Fitting a minibinder to a bacterial ferredoxin

The site on this bacterial ferredoxin poses a mixed chemical problem. A loop rich in glycine and cysteine offers exposed backbone and mostly small side chains, while the helical stretch beside it sets acidic groups among nonpolar ones. An 84-residue minibinder has to meet both surfaces at once.

The target sequence is: MSDLCTISFPATDYPPLTLQPHQNLSEHLTIQNSPVLFGCRTGICGTCLVEVFGEISPPQLDEQEMLETLAPQQPNARLACQLNCTKNIEIRRLEK

The starting binder is: SLSPSDKIDYVSEALLRFRRRVREGEGDPKELLREFRKKVRKVIRDAEIDREFDEILNQDLSPKEIKKKGIILAQKIVKKIMAQ

In silico complex, binder last:
């Protein structure tokens, strides 16, 4: 039996989403079903910056460069378009 | 002519090249930023964006700081394209 991945959006009206393991968030999250803003969806432009809580793979070097620039001192900051769903996670806006 | 998505892809590709060239020491960082600005102008004309490029170019900044300010400005550019 495969493990499903649930993405929740605390402090918002968005209901949780369930994805299959290893599915990329940018292919399934939209402006209609999530609080996440997607621009390029390739990790280059940084518009999908969020806080992520839960077990998730660490960012690669190119993503790390964007995070160090756009969200210094935010240890849970990630680019949502660079996430694959493996375990249950919470996503929050990082706008302020 | 270009869709907002196409404009975002174009700016994002230009940003990636700018980031890589500055990181790898492949030219004068301010000249690389000017090349990025030229590509941005092809898809969006905005007085605030132009002023922000000027502000970066008129400062005595390290290559790393020019890269960081370019990234921050590029995020604003993409958001402005999305708002059109």
């Amino acid at each position: 039996m495969s493990d499903l991945c649930t993405i929740s959006f605390p402090a918002t009206d968005y209901p949780p989403l369930t994805l299959q393991p290893h599915q990329n968030l940018s292919e399934h999250l939209t402006i209609q079903n999530s609080p996440v803003l997607f621009g390029c969806r390739t990790g280059i432009c940084g518009t999908c910056l969020v806080e992520v809580f839960g077990e998730i793979s660490p960012p690669q070097l190119d993503e790390q460069e964007m995070l160090e620039t756009l969200a210094p001192q935010q240890p849970n900051a990630r680019l949502a378009c660079q996430l694959n769903c493996t375990k249950n996670i919470e996503i929050r806006r990082l706008e302020k | 002519s270009l869709s907002p998505s196409d404009k975002i892809d174009y700016v994002s590709e230009a940003l990636l090249r700018f980031r890589r060239r500055v990181r790898e020491g492949e030219g004068d960082p301010k000249e690389l930023l000017r090349e990025f600005r030229k590509k941005v102008r092809k898809v969006i004309r905005d007085a605030e964006i132009d002023r922000e490029f000027d502000e970066i170019l008129n400062q005595d900044l390290s290559p790393k700081e020019i890269k960081k300010k370019g990234i921050i400005l590029a995020q604003k550019i993409v958001k402005k394209i999305m708002a059109q």

The target's loop includes G39, C40, T42, I44, C45 and T47, and its helical stretch includes L61, D62, E65, M66, T69 and L70. The binder faces them with helices 1 and 4. Each variant is built on the best design so far, the incumbent, and compared with it. All structures and outcomes here are computed, so every ranking reflects a predicted interface and no laboratory measurement.

Q: What happens with I44M, in a loop of the binder?

A: The variant ranks about level with the starting design, which remains the incumbent. The binder's residue 44, distinct from the target's I44, makes no lasting contact with the target as either isoleucine or methionine.

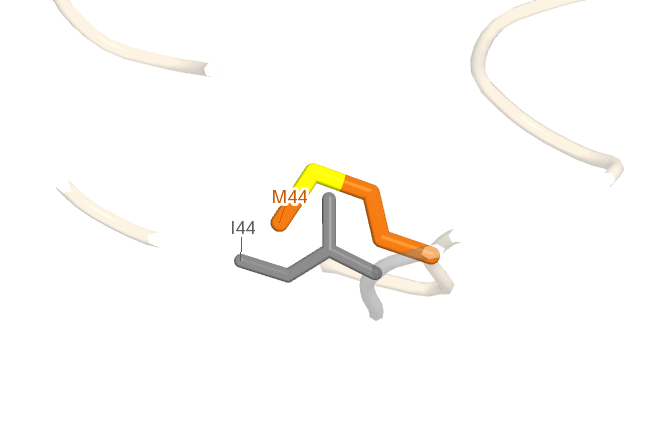
Binder substitution I44M, with the old side chain in gray and the new one in orange; target residues, blue in these close-ups, are too distant to appear. Each close-up shows one of several predicted models, with close polar atoms joined by dashes; the description keeps to bonds found in a majority of the models.

Q: How does L16V, in binder helix 1, fare?

A: The ranking hardly moves, and L16 stays. Leucine rests against the target's I44, which the shorter valine no longer steadily reaches. The binder shifts: its R19 loses a hydrogen bond to the target's I44 backbone but gains a salt bridge with D62, and its S12 moves from I44 to a hydrogen bond with T42. These gains may offset the losses.

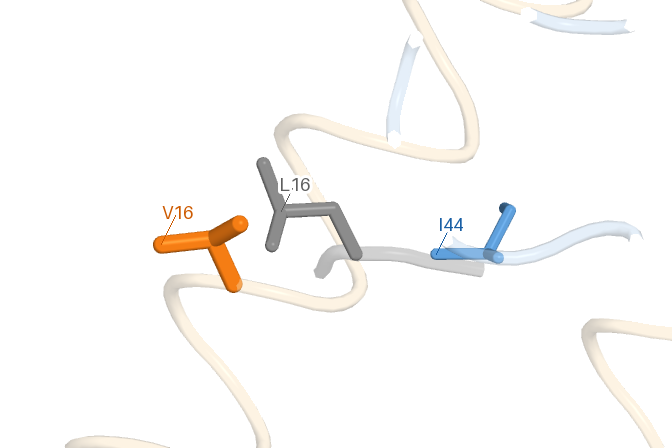
Binder substitution L16V beside the target's I44.

Q: And S12L, one turn earlier on that helix?

A: This variant ranks lower and is set aside. Serine lies against the target's I44, and leucine reaches C40 as well. Although other contacts form with the target's C45 and T47, the binder's I8 loses G39 and C40, and its R19 loses a hydrogen bond to the D62 backbone. The added bulk probably disturbs how helix 1 sits on the loop.

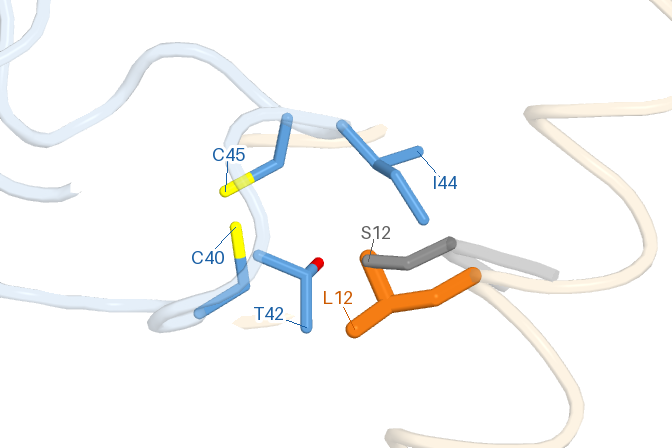
Binder substitution S12L with the target's C40, T42, I44 and C45.

Q: What does K68R do in binder helix 4?

A: It ranks much the same, so lysine is kept. Both side chains lean on the target's T69. Each is long and positively charged, and either seems able to supply this contact.

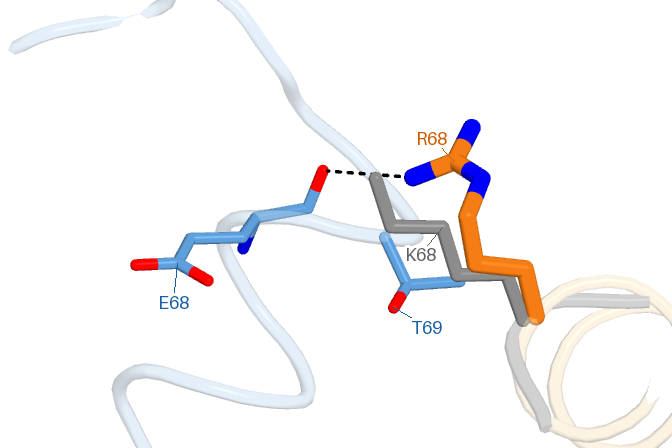
Binder substitution K68R near the target's E68 and T69.

Q: What comes of D9N in binder helix 1?

A: There is no real change in rank, and the incumbent stands. Aspartate and asparagine both just graze the target's C40, so removing the negative charge appears to matter little here.

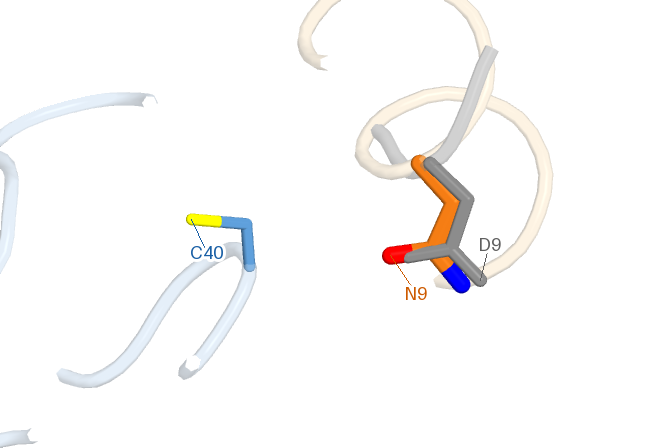
Binder substitution D9N near the target's C40.

Q: How does R19E, also in helix 1, compare?

A: It ranks far lower and is dropped. In the incumbent, R19 hydrogen-bonds to the backbone of the target's I44 and D62, forms a salt bridge with E65 and lies against M66, linking both halves of the site. The variant cannot be placed reliably on the target, so its contacts are unknown. Glutamate cannot donate those hydrogen bonds and would face acidic neighbours, a likely cause of the fall.

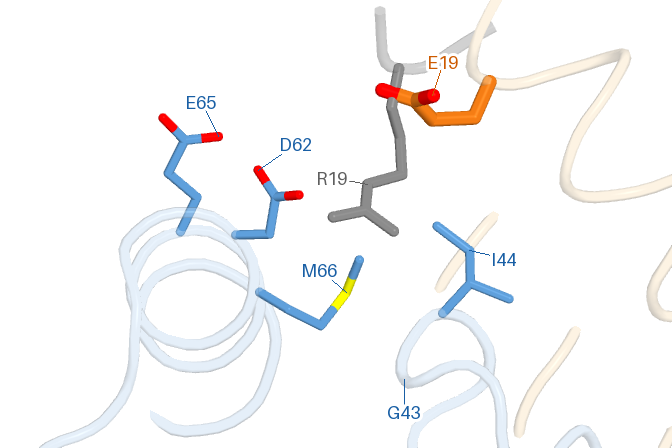
Binder substitution R19E with the target's G43, I44, D62, E65 and M66.

Q: What about S12G in binder helix 1?

A: The variant roughly ties with the incumbent, which keeps its serine. Where serine rests on the target's I44, glycine only brushes T42 and I44. The binder resettles, with its L16 trading the target's I44 for D62 and its V78 picking up I44. Taken with S12L, this suggests that position 12 tolerates losing its side chain better than gaining a bulky one.

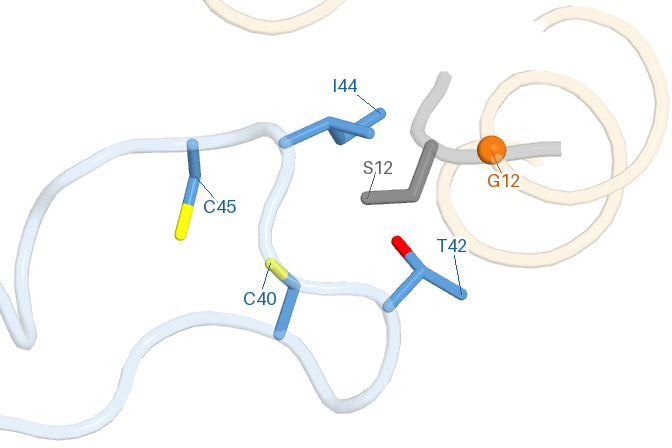
Binder substitution S12G with the target's C40, T42, I44 and C45.

Q: Where does K79L, in binder helix 4, land?

A: It ranks higher and becomes the incumbent. Lysine scarcely reaches the target's T47, whereas leucine settles against it. Threonine carries a methyl group, and a compact nonpolar side chain plausibly covers it better than a flexible, charged one.

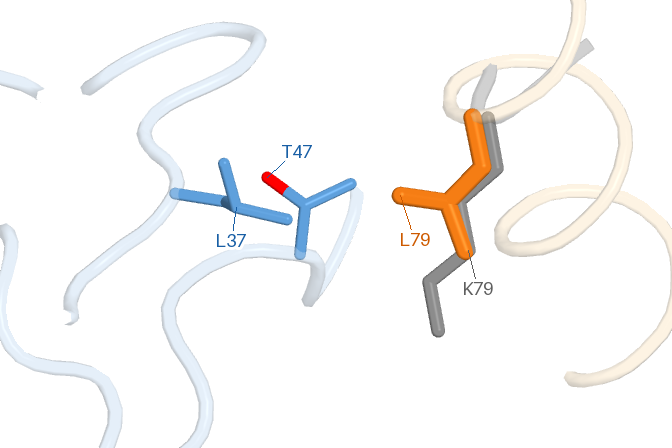
Binder substitution K79L near the target's L37 and T47.

Q: What is the effect of I8W in binder helix 1?

A: The design ranks lower, and isoleucine stays. I8 covers the target's G39 and C40, while tryptophan keeps only C40. The binder's S12 gains a hydrogen bond to the target's T42, but in helix 4, I71 loses the target's L70 and Q75 loses its hold on G46. The large ring may unseat the neighbouring helix.

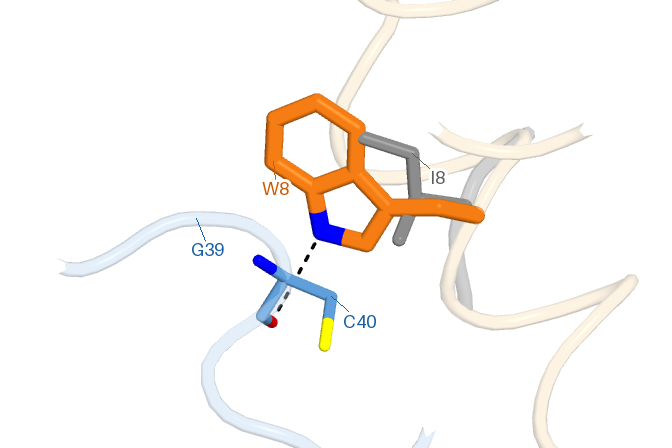
Binder substitution I8W by the target's G39 and C40, with the old binder overlaid on the new pose.

Q: How does Q75K, in binder helix 4, turn out?

A: It ranks higher and joins K79L in a new incumbent. Glutamine hydrogen-bonds to the backbone of the target's G46 and lies against G46 and L70. Lysine gives up the hydrogen bond, keeps that packing and adds T47. Its longer hydrocarbon stem may fit better here; its charge could also suit an acidic target, though no salt bridge appears.

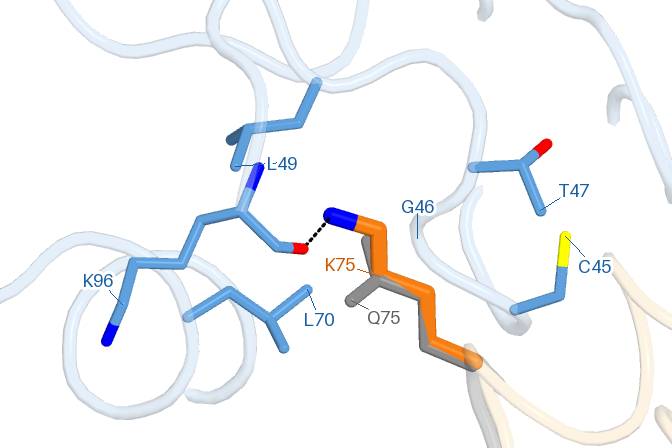
Binder substitution Q75K with target residues including C45, G46, T47 and L70.

Q: What follows from A47S in binder helix 3?

A: The rank is essentially unchanged, and alanine remains. Neither residue keeps contact with the target, so the added hydroxyl has no evident partner across the interface.

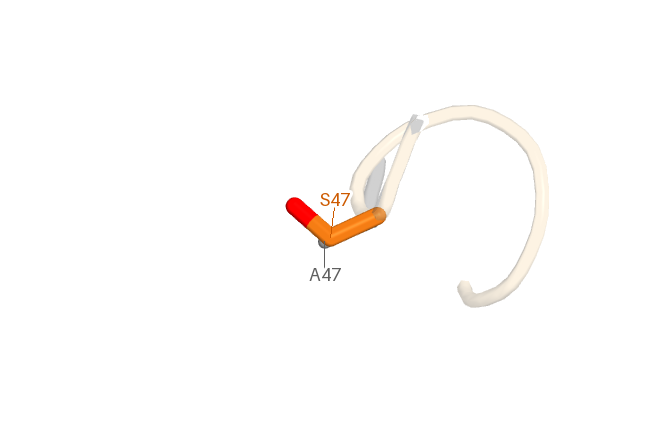
Binder substitution A47S, with no target residue near enough to draw.

Q: How does I8V, in binder helix 1, perform?

A: It ranks about even and is not adopted. Valine, one carbon smaller, covers the target's G39 and C40 just as isoleucine does. Alongside I8W, this points to a modest branched side chain as sufficient for this patch.

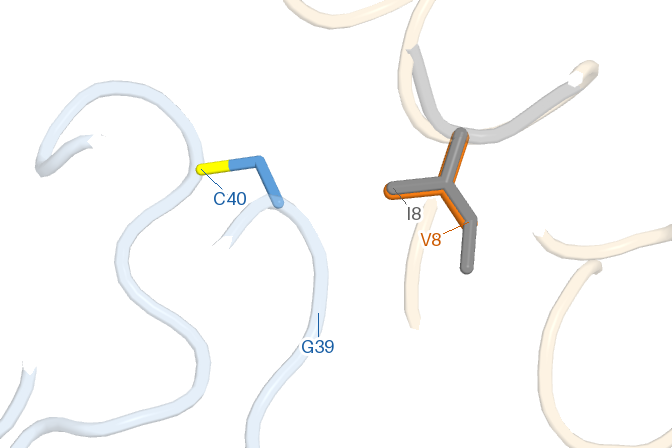
Binder substitution I8V against the target's G39 and C40.

Q: What happens when K67R, K68L, I71L and I72L enter binder helix 4 together?

A: The combination ranks far lower and is discarded. In the incumbent, K67 forms a salt bridge with the target's E65, K68 and I72 rest on T69, and I71 spans M66, T69 and L70. No trustworthy arrangement emerges for the variant. Leucine branches differently from isoleucine, which might spoil a close fit, and K68L removes a charge, but no single substitution can be blamed.

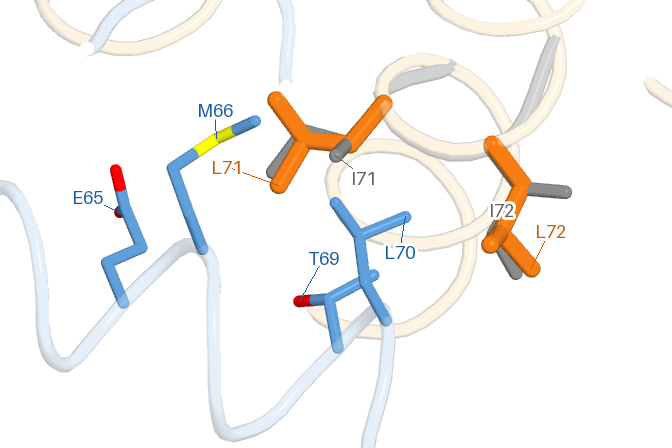
Binder substitutions I71L and I72L with the target's E65, M66, T69 and L70, the variant overlaid on the earlier design's pose.

Q: What does Y10R do in binder helix 1?

A: It leaves the ranking about where it was, and the incumbent is retained. Neither tyrosine nor arginine engages the target steadily, and the extra positive charge brings no clear benefit.

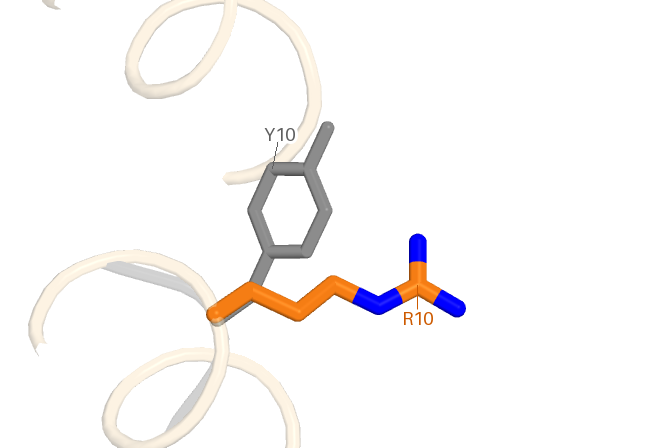
Binder substitution Y10R, with no target residue within drawing range.

Q: And Y10R, E13R and L15F in binder helix 1, combined with K42R in helix 2?

A: This variant ranks higher, and all four substitutions pass into the incumbent. Only position 15 is in steady contact: leucine lies on the target's I44, while phenylalanine spans I44 and M66. The binder shifts, its S12 hydrogen-bonding to the target's T42, while S12 and L16 leave I44 and I8 leaves G39.

A ring bridging nonpolar residues from both halves of the site is a plausible explanation, as is added positive charge near an acidic surface. Y10R alone makes little difference, but the others are not tested singly, so the credit belongs to the set.

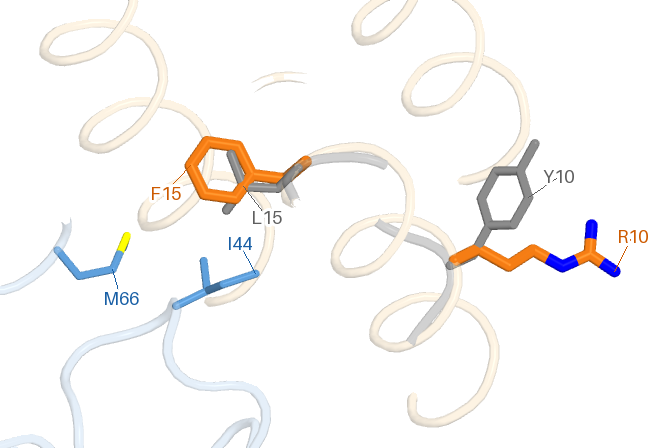
Binder substitutions L15F and Y10R with the target's I44 and M66, the old binder overlaid on the new pose.

Q: How does E55R, in binder helix 3, fare?

A: It ranks on a par with the incumbent and is left out. Neither side chain has a stable contact with the target, so simply making the binder more positive does not seem to be enough.

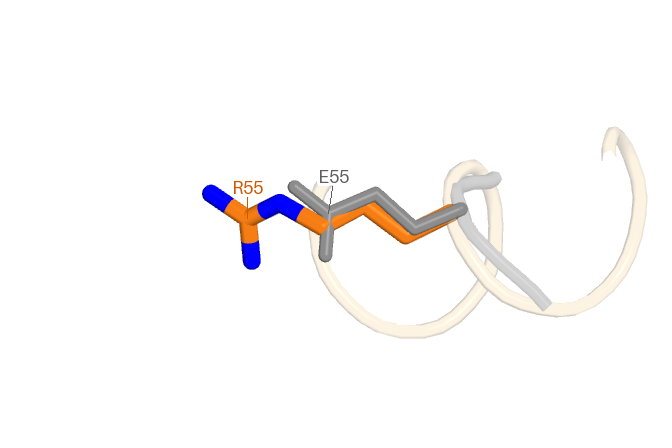
Binder substitution E55R, with no target residue close enough to show.

Q: What comes of D9W, F15Y and R23E in binder helix 1, together with L79I in helix 4?

A: The variant ranks far lower, and the incumbent holds. Before the change, D9 grazes the target's T42, F15 covers I44 and M66, and L79 now rests on C45. R23 lies against the target's L61 and E65 and forms salt bridges with D62 and E65. Afterwards, the prediction offers no dependable placement. Repulsion from R23E is a reasonable suspect, echoing R19E, but the other substitutions could contribute.

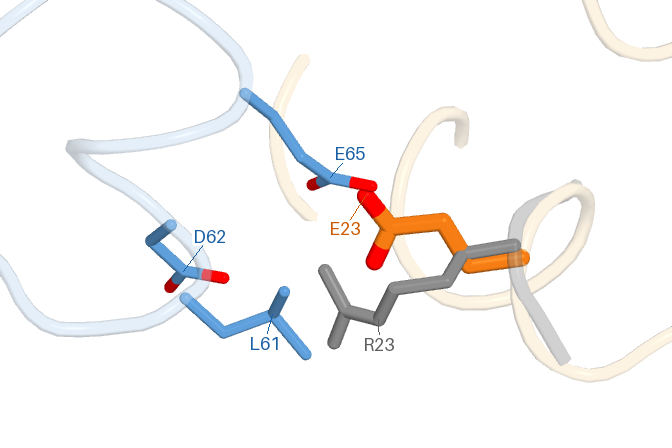
Binder substitution R23E with the target's L61, D62 and E65, the variant overlaid on the earlier design's pose.

The best design overall carries Y10R, E13R, L15F, K42R, Q75K and K79L. It ranks far higher than the start, and its interface is predicted with confidence.

Its sequence is: SLSPSDKIDRVSRAFLRFRRRVREGEGDPKELLREFRKKVRRVIRDAEIDREFDEILNQDLSPKEIKKKGIILAKKIVLKIMAQ

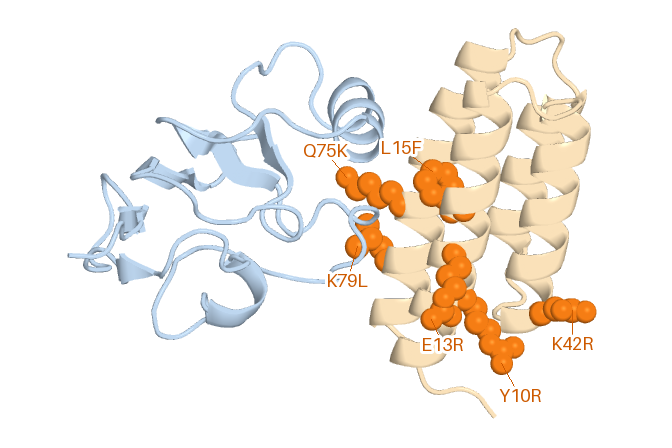
The whole final complex, with the target in pale blue, the binder in pale orange and the side chains that differ from the start as orange spheres.

Q: What does this target want from a binder?

A: The predictions favor long, positively charged side chains facing the target's acidic pair. The binder's R19 and R23 form salt bridges with D62 and E65, and its K67 also pairs with E65. Beside them, the favored design has nonpolar cover: binder F15 across the target's I44 and M66, I71 across M66, T69 and L70, and I72 with the stem of K68 on T69.

At the target's cysteine-rich loop, the predictions favor a modest branched residue at binder position 8 and a small one at 12, where serine can hydrogen-bond to T42. From helix 4, lysine at 75 and leucine at 79 each improve the ranking, and both end up against the target's C45, along with the binder's V78 and M82.

The changes to avoid, by these predictions, are bulk at binder positions 8 and 12, an acid at 19 and probably at 23, and replacing 67, 68, 71 and 72 all at once. Single substitutions away from the interface leave the ranking largely unmoved.